Fitting a minibinder to a helical phage protein

This site poses a problem of mixed chemistry. Its largely helical surface sets greasy leucine, valine and isoleucine among tyrosines, small hydroxyl groups and charges of both signs. A binder has to cover the nonpolar parts without stranding the polar ones away from water.

The target is a phage protein from Asinivirinae, possibly a single domain of it: MEDWKVRLVEEYKQLLERMEKLSIALSKEEFYEKVGRVQHFYMVSQYTGMRIYKEALEDRLKDLGIKVE

The starting design is a 93-residue helical minibinder: SKLFYAYAFRLENSYNFANWFLNFLKSAGEFDKDDLKERYEYYKEEFEDEIDYMEDVIEEDDFDEDEVKALKKLIKELKGLIKDLEKVVKKLQ

Here is the predicted structure of the unmutated complex.
Amino acid sequence: MEDWKVRLVEEYKQLLERMEKLSIALSKEEFYEKVGRVQHFYMVSQYTGMRIYKEALEDRLKDLGIKVE
Amino acid sequence: SKLFYAYAFRLENSYNFANWFLNFLKSAGEFDKDDLKERYEYYKEEFEDEIDYMEDVIEEDDFDEDEVKALKKLIKELKGLIKDLEKVVKKLQ
Repeated sequence: MEDWKVRLVEEYKQLLERMEKLSIALSKEEFYEKVGRVQHFYMVSQYTGMRIYKEALEDRLKDLGIKVE
Repeated sequence: SKLFYAYAFRLENSYNFANWFLNFLKSAGEFDKDDLKERYEYYKEEFEDEIDYMEDVIEEDDFDEDEVKALKKLIKELKGLIKDLEKVVKKLQ
């Protein structure tokens, strides 16, 4: 598989990992209390942006015929 | 309840994403109509499954009155946005 396609797969996997960590944090009351209401609100918006990014990467992988397990 | 923030976050994220998709559809121009309809059907099913899950959770978990009110408001807003998406998708030519 071409090098840039390998890097695309790694980018997608890294994004999934970062999304999972952020979602776990945002689901906890103690995290909300730690960062405060305003930061928590923007971090939810950040997570939505990451979802959009993820969907775009999935579309690119699908167009290239690449399956990620 | 400890679970309130987890459920509120999930509903808020779904709302934010649906709202983004609504605005995307309004600006999509000459995108493949069938592809956009397929994306809509996929997202709609995800949102409706989440709503059904959340409605069950509200009945089963020990949420206080303010938490229940907040979650029901988020559910109502998401349902309204799904209806808005349907209207835009039906106008795709």

All structures and outcomes here are computed, and the binding verdicts express predicted interface quality, untested by experiment. Each variant is made from, and compared with, the template, meaning the best design so far. Mutations are always in the binder, and target residues are marked as such.

Q: Binder Tyr5 lies against target Glu29 and Tyr32, Phe9 against target Ser23, Leu26, Val44 and Tyr47, and Arg39 pairs with target Asp59. What does p.Tyr5Phe + p.Phe9Tyr + p.Arg39Tyr do?

A: It is predicted to weaken binding greatly, leaving no reliable placement on the target. A hydroxyl pushed into a largely nonpolar patch could be responsible, as could the lost charge, but the mutations cannot be separated.

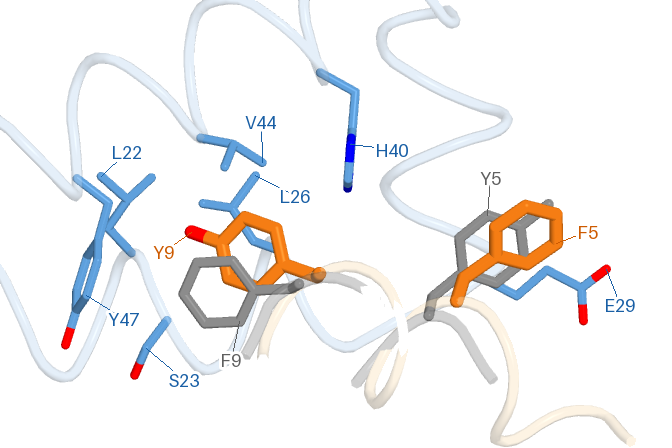
Binder p.Phe9Tyr + p.Tyr5Phe is overlaid on the template's pose near target Leu26, Glu29 and Tyr47, with old side chains gray, new ones orange and target residues blue. Only one of the repeated predictions is pictured each time, with dashes for its possible hydrogen bonds; the text counts only contacts that most of the models share.

Q: Binder Asn16 rests on target Thr48, further along helix 1 from the rings of Tyr5 and Phe9. How does p.Tyr5Gly + p.Phe9Met + p.Asn16Ser fare?

A: Predicted binding is much weaker, with no dependable pose. Losing both rings probably strips away packing surface, and glycine may also loosen the helix.

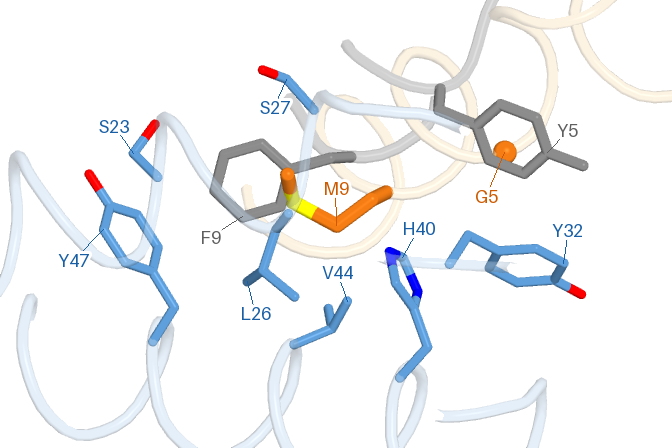
Binder p.Phe9Met + p.Tyr5Gly is shown near target Leu26, Tyr32 and Tyr47.

Q: Binder Glu12 only grazes target Val44, while Arg39 forms a salt bridge with target Asp59. What follows from p.Glu12Met + p.Arg39Lys?

A: The pair is predicted to strengthen binding and becomes the template. Met12 settles against target Val44, and Lys39 keeps the salt bridge. A nonpolar chain plausibly suits valine better than a carboxylate does, though either mutation could contribute.

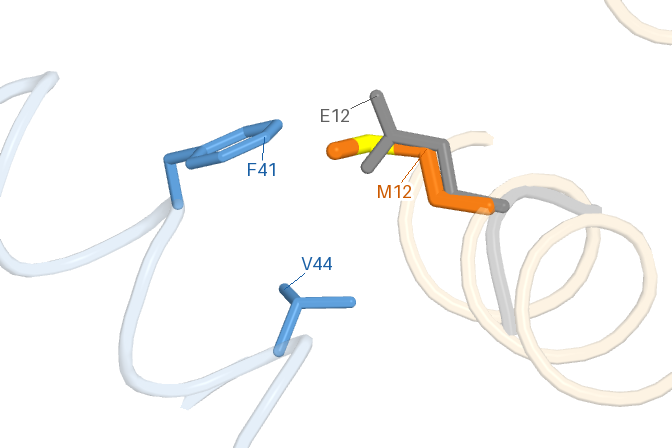
Binder p.Glu12Met is shown with target Phe41 and Val44.

Q: Binder Ala6 sits against target Ser27, and their backbones share a hydrogen bond. What is the effect of p.Ala6Val?

A: This mutation alone is predicted to weaken binding sharply, and no convincing pose remains. Backbone hydrogen bonds require a close approach, which branched valine probably obstructs.

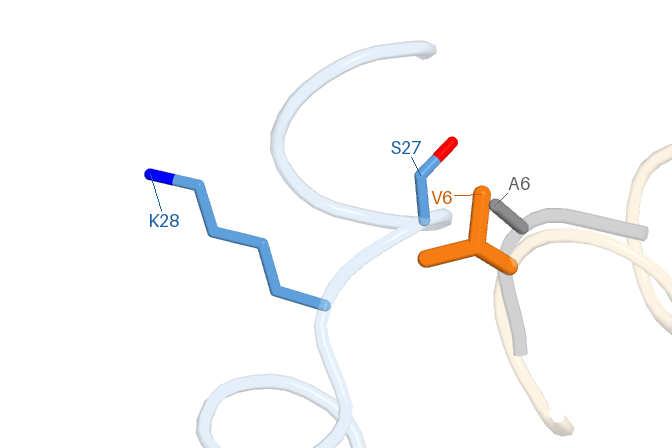
Binder p.Ala6Val is overlaid on the template's pose beside target Ser27 and Lys28.

Q: With binder Tyr5 lying on target Glu29 and Tyr32, what does p.Tyr5Leu do?

A: It is predicted to weaken binding. Leu5 touches the same residues and binder Met12 gains contact with target Phe41, but binder Ala6 loses its backbone hydrogen bond to target Ser27. The tyrosine ring may help seat this end of the helix.

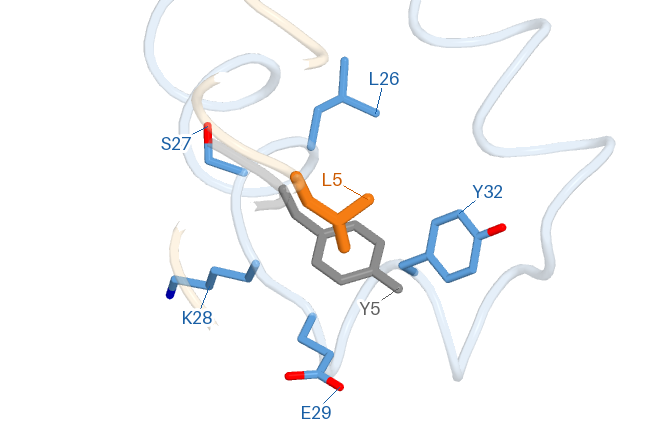
Binder p.Tyr5Leu is shown with target Ser27, Glu29 and Tyr32.

Q: Binder Asn13 touches target Tyr47 and hydrogen-bonds to target Thr48, Trp20 covers target Ile52, and Tyr53 has no lasting target contact. What about p.Asn13Ala + p.Trp20Tyr + p.Tyr53Ser?

A: Binding is predicted to strengthen, and all three mutations enter the template. Ala13 gives up the hydrogen bond but still meets target Tyr47, Tyr20 stays on target Ile52, and Ser53 makes no steady contact. Alanine's preference for helices may help, although no single mutation can be credited.

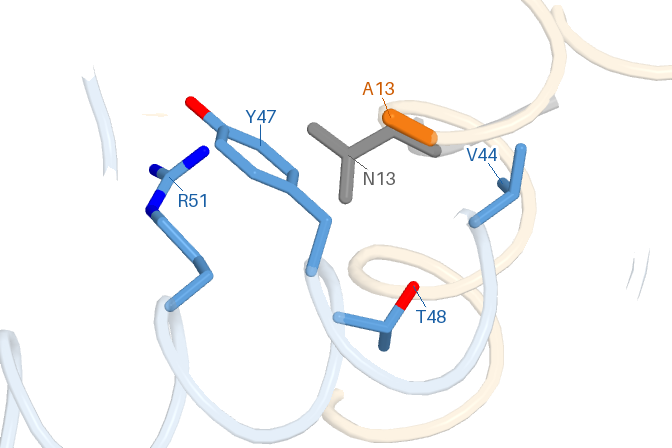
Binder p.Asn13Ala is shown with target Tyr47 and Thr48.

Q: Binder Ala6 adjoins target Ser27, whereas Phe31 in a loop and Glu60 in helix 2 have no steady target partner. How does p.Ala6Val + p.Phe31Gln + p.Glu60Lys compare?

A: It is predicted to weaken binding severely. Val6 only brushes target Ser27, without the backbone hydrogen bond, and the other new residues stay clear of the interface. Valine is the likely cause, given its effect alone.

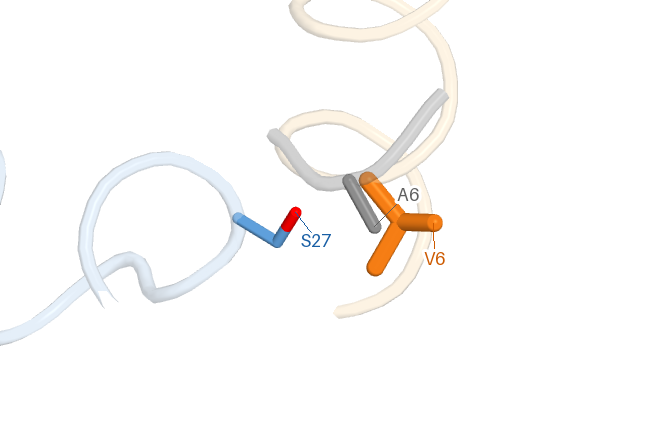
Binder p.Ala6Val is shown beside target Ser27.

Q: Binder Tyr20 covers target Ile52, and Glu46 forms a salt bridge with target Arg51. What comes of p.Tyr20Asp + p.Glu46Leu?

A: The predicted result is far weaker binding and no trustworthy pose. Both mutations look chemically mismatched, offering a charge to isoleucine and a hydrocarbon to arginine.

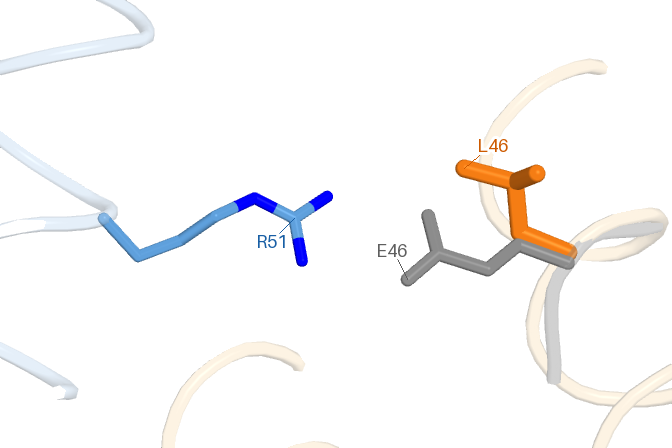
Binder p.Glu46Leu is overlaid on the template's pose near target Arg51.

Q: Binder Glu65, in helix 3, makes no steady target contact. What does p.Glu65Lys do?

A: Predicted binding is about the same, so the template stays. Lys65 also lacks a target partner, which probably explains the indifference. Elsewhere, binder Tyr5 picks up contact with target Lys28.

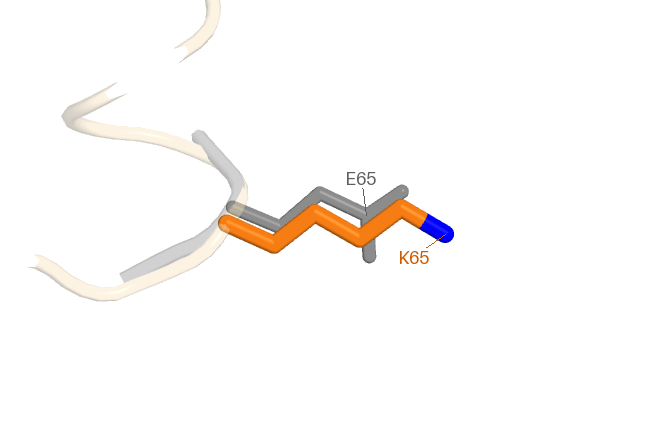
Binder p.Glu65Lys is shown with no target residue close enough to draw.

Q: Binder Ala6 hydrogen-bonds to target Ser27 through its backbone, while Asp84 in helix 3 is off the interface. What happens with p.Ala6Val + p.Asp84Lys?

A: This variant is predicted to weaken binding greatly. Lys84 finds no partner, and Val6 presses on target Ser27 without the hydrogen bond. Touching that serine appears insufficient.

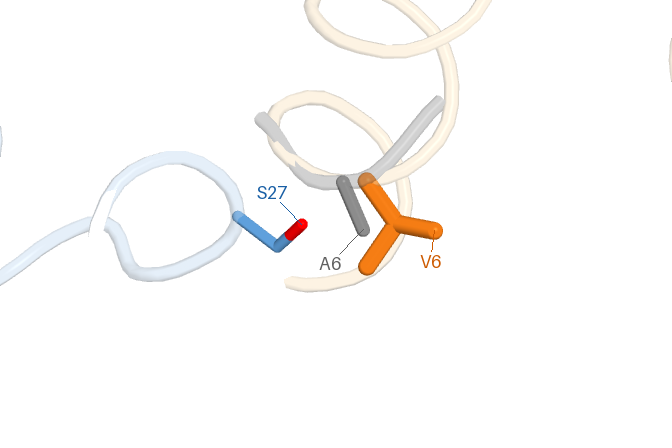
Binder p.Ala6Val is shown with target Ser27.

Q: Binder Phe9 occupies the patch around target Leu26 and Val44, and Phe17 lies across target Arg51, Ile52 and Glu55. How does p.Phe9Thr + p.Phe17Glu fare?

A: A large weakening of binding is predicted, with no settled pose. Smaller polar side chains probably cannot replace these rings, which cover both hydrophobic residues and the carbon stems of charged ones.

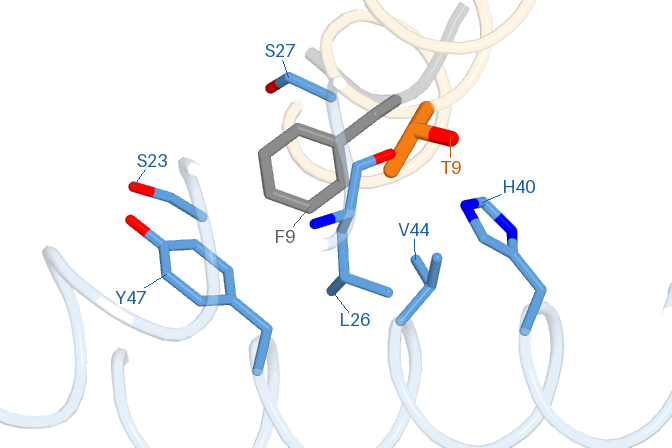
Binder p.Phe9Thr is overlaid on the template's pose near target Leu26, Val44 and Tyr47.

Q: Binder Lys39 pairs with target Asp59, and Tyr43 both leans on and hydrogen-bonds to target Glu55. What is the result of p.Lys39Glu + p.Tyr43Phe?

A: Together they are predicted to weaken binding drastically, and the placement becomes uncertain. Glu39 would likely repel target Asp59, while Phe43 has no hydroxyl to offer target Glu55.

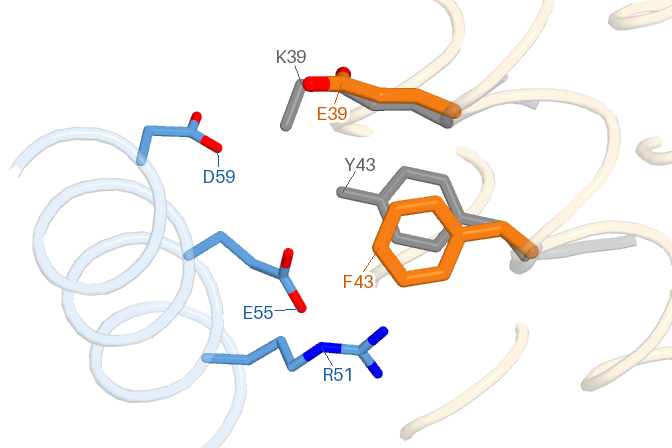
Binder p.Lys39Glu + p.Tyr43Phe is overlaid on the template's pose near target Glu55 and Asp59.

Q: Binder Met54, in helix 2, has no lasting target contact. What does p.Met54Ala do?

A: It is predicted to strengthen binding and joins the template. Ala54 has no steady target contact either, so the contacts do not explain the gain. An effect on the binder's own fold is possible.

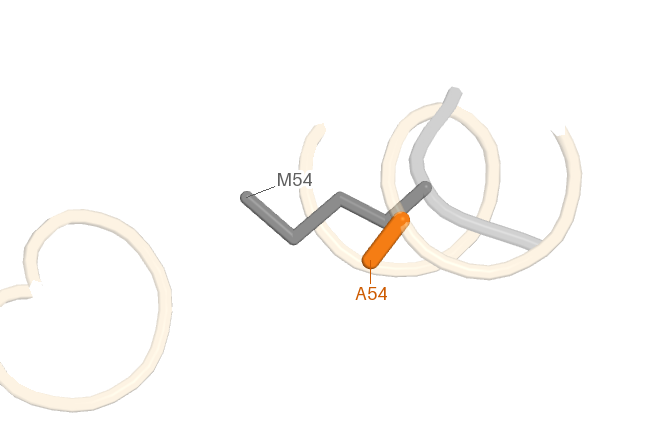
Binder p.Met54Ala is shown with no target residue in range.

Q: Binder Ala70 lies in helix 3, off the interface. How does p.Ala70Glu compare?

A: Binding is predicted to stay essentially unchanged, and the mutation is not kept. Glu70 finds no target partner, so its charge presumably matters little.

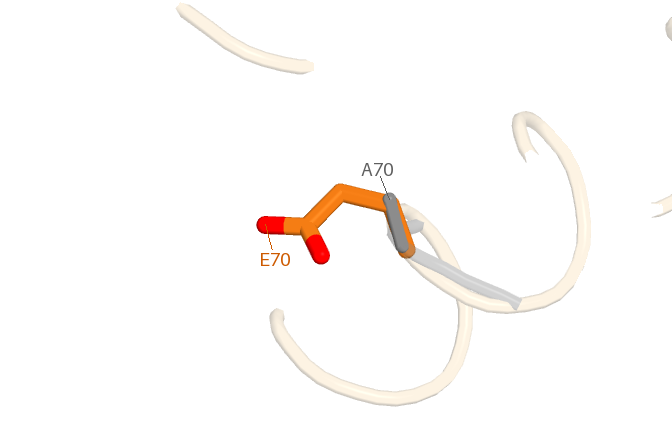
Binder p.Ala70Glu is shown without any nearby target residue.

Q: Binder Ala6 meets target Ser27, and Ala13 meets target Tyr47. What follows from p.Ala6Val + p.Ala13Glu?

A: Predicted binding weakens greatly. Glu13 keeps contact with target Tyr47 and adds a salt bridge to target Arg51, but Val6 touches target Ser27 without the backbone hydrogen bond. Valine could account for the loss, leaving the new bridge's value unknown.

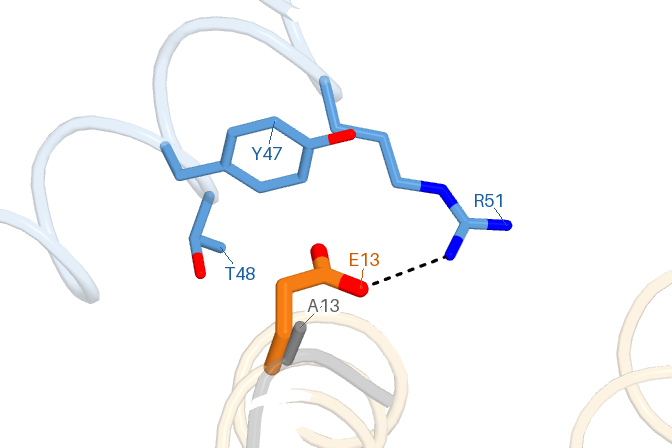
Binder p.Ala13Glu is shown with target Tyr47, Thr48 and Arg51.

Q: Binder Ala8 is in helix 1 but has no steady target contact. What about p.Ala8Leu?

A: It leaves predicted binding roughly level, and the template stands. Leu8 gains no target contact, while binder Phe9 loses touch with target Val44. The extra bulk probably points away from the site.

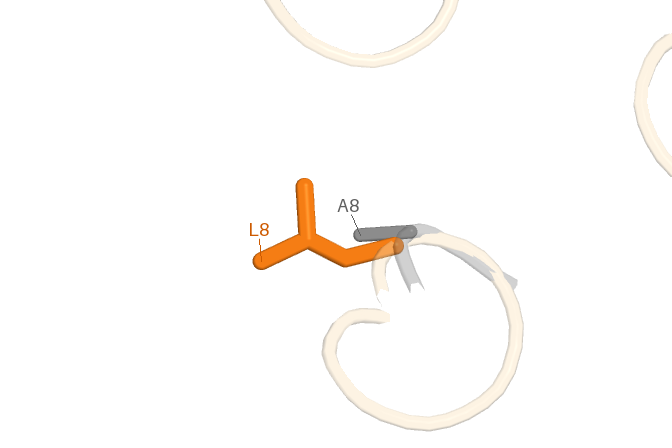
Binder p.Ala8Leu is shown with no target residue near enough to draw.

Q: Binder Phe9 lies on the patch around target Leu26, Tyr43 bonds to target Glu55, and Glu46 pairs with target Arg51. What does p.Phe9Ser + p.Tyr43Glu + p.Glu46Tyr do?

A: It is predicted to weaken binding heavily, with no credible pose. Plausible causes include the uncovered nonpolar patch, an acid facing an acid, and the missing salt bridge.

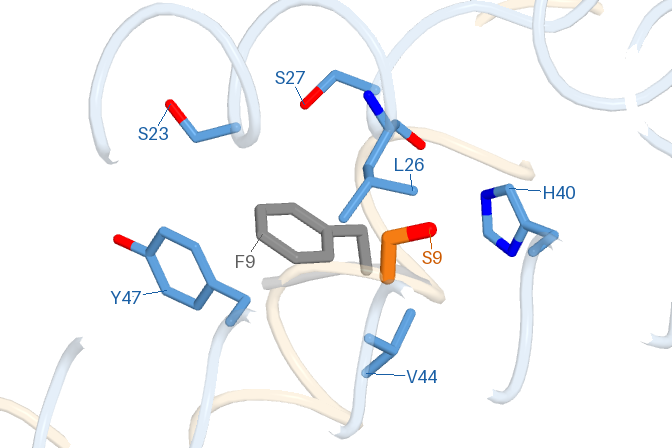
Binder p.Phe9Ser is overlaid on the template's pose near target Leu26, Val44 and Tyr47.

The best design carries p.Glu12Met + p.Asn13Ala + p.Trp20Tyr + p.Arg39Lys + p.Tyr53Ser + p.Met54Ala. It has a confidently modelled interface and is predicted to bind far more strongly than the start.

Its sequence is: SKLFYAYAFRLMASYNFANYFLNFLKSAGEFDKDDLKEKYEYYKEEFEDEIDSAEDVIEEDDFDEDEVKALKKLIKELKGLIKDLEKVVKKLQ

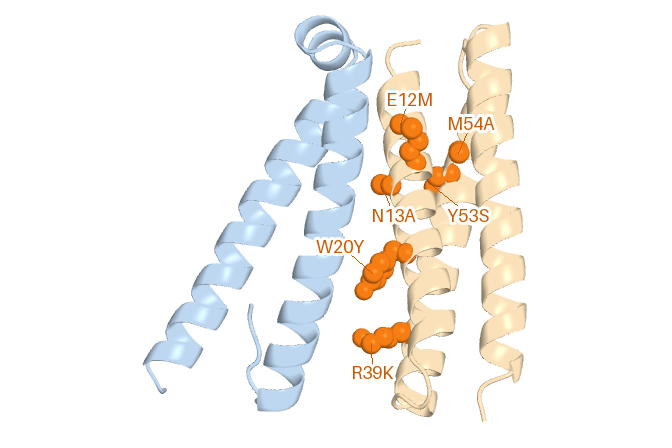
The final complex has the target in pale blue, the binder in pale orange and side chains that differ from the start as orange spheres.

Along binder helix 1, the predictions favor mostly nonpolar packing. The clearest preferences are for tyrosine over leucine at position 5, against target Glu29 and Tyr32, and for small alanine at position 6, whose backbone bonds to target Ser27. Binder Phe9 covers target Ser23, Leu26, Val44 and Tyr47, and every variant replacing it fares far worse, though each carries other mutations. Further along, binder Met12 meets target Val44, Ala13 meets target Tyr47, Asn16 hydrogen-bonds to target Thr48, and the rings of Phe17 and Tyr20 cover target Ile52.

Along binder helix 2, the predictions favor complementary polar groups, judging from combined mutations: a positive charge at 39 for target Asp59, a tyrosine hydroxyl at 43 for target Glu55, and an acid at 46 for target Arg51. Away from the interface, they prefer alanine to methionine at 54. They argue against valine at binder position 6, small or charged replacements for the interface rings, and like charges facing each other.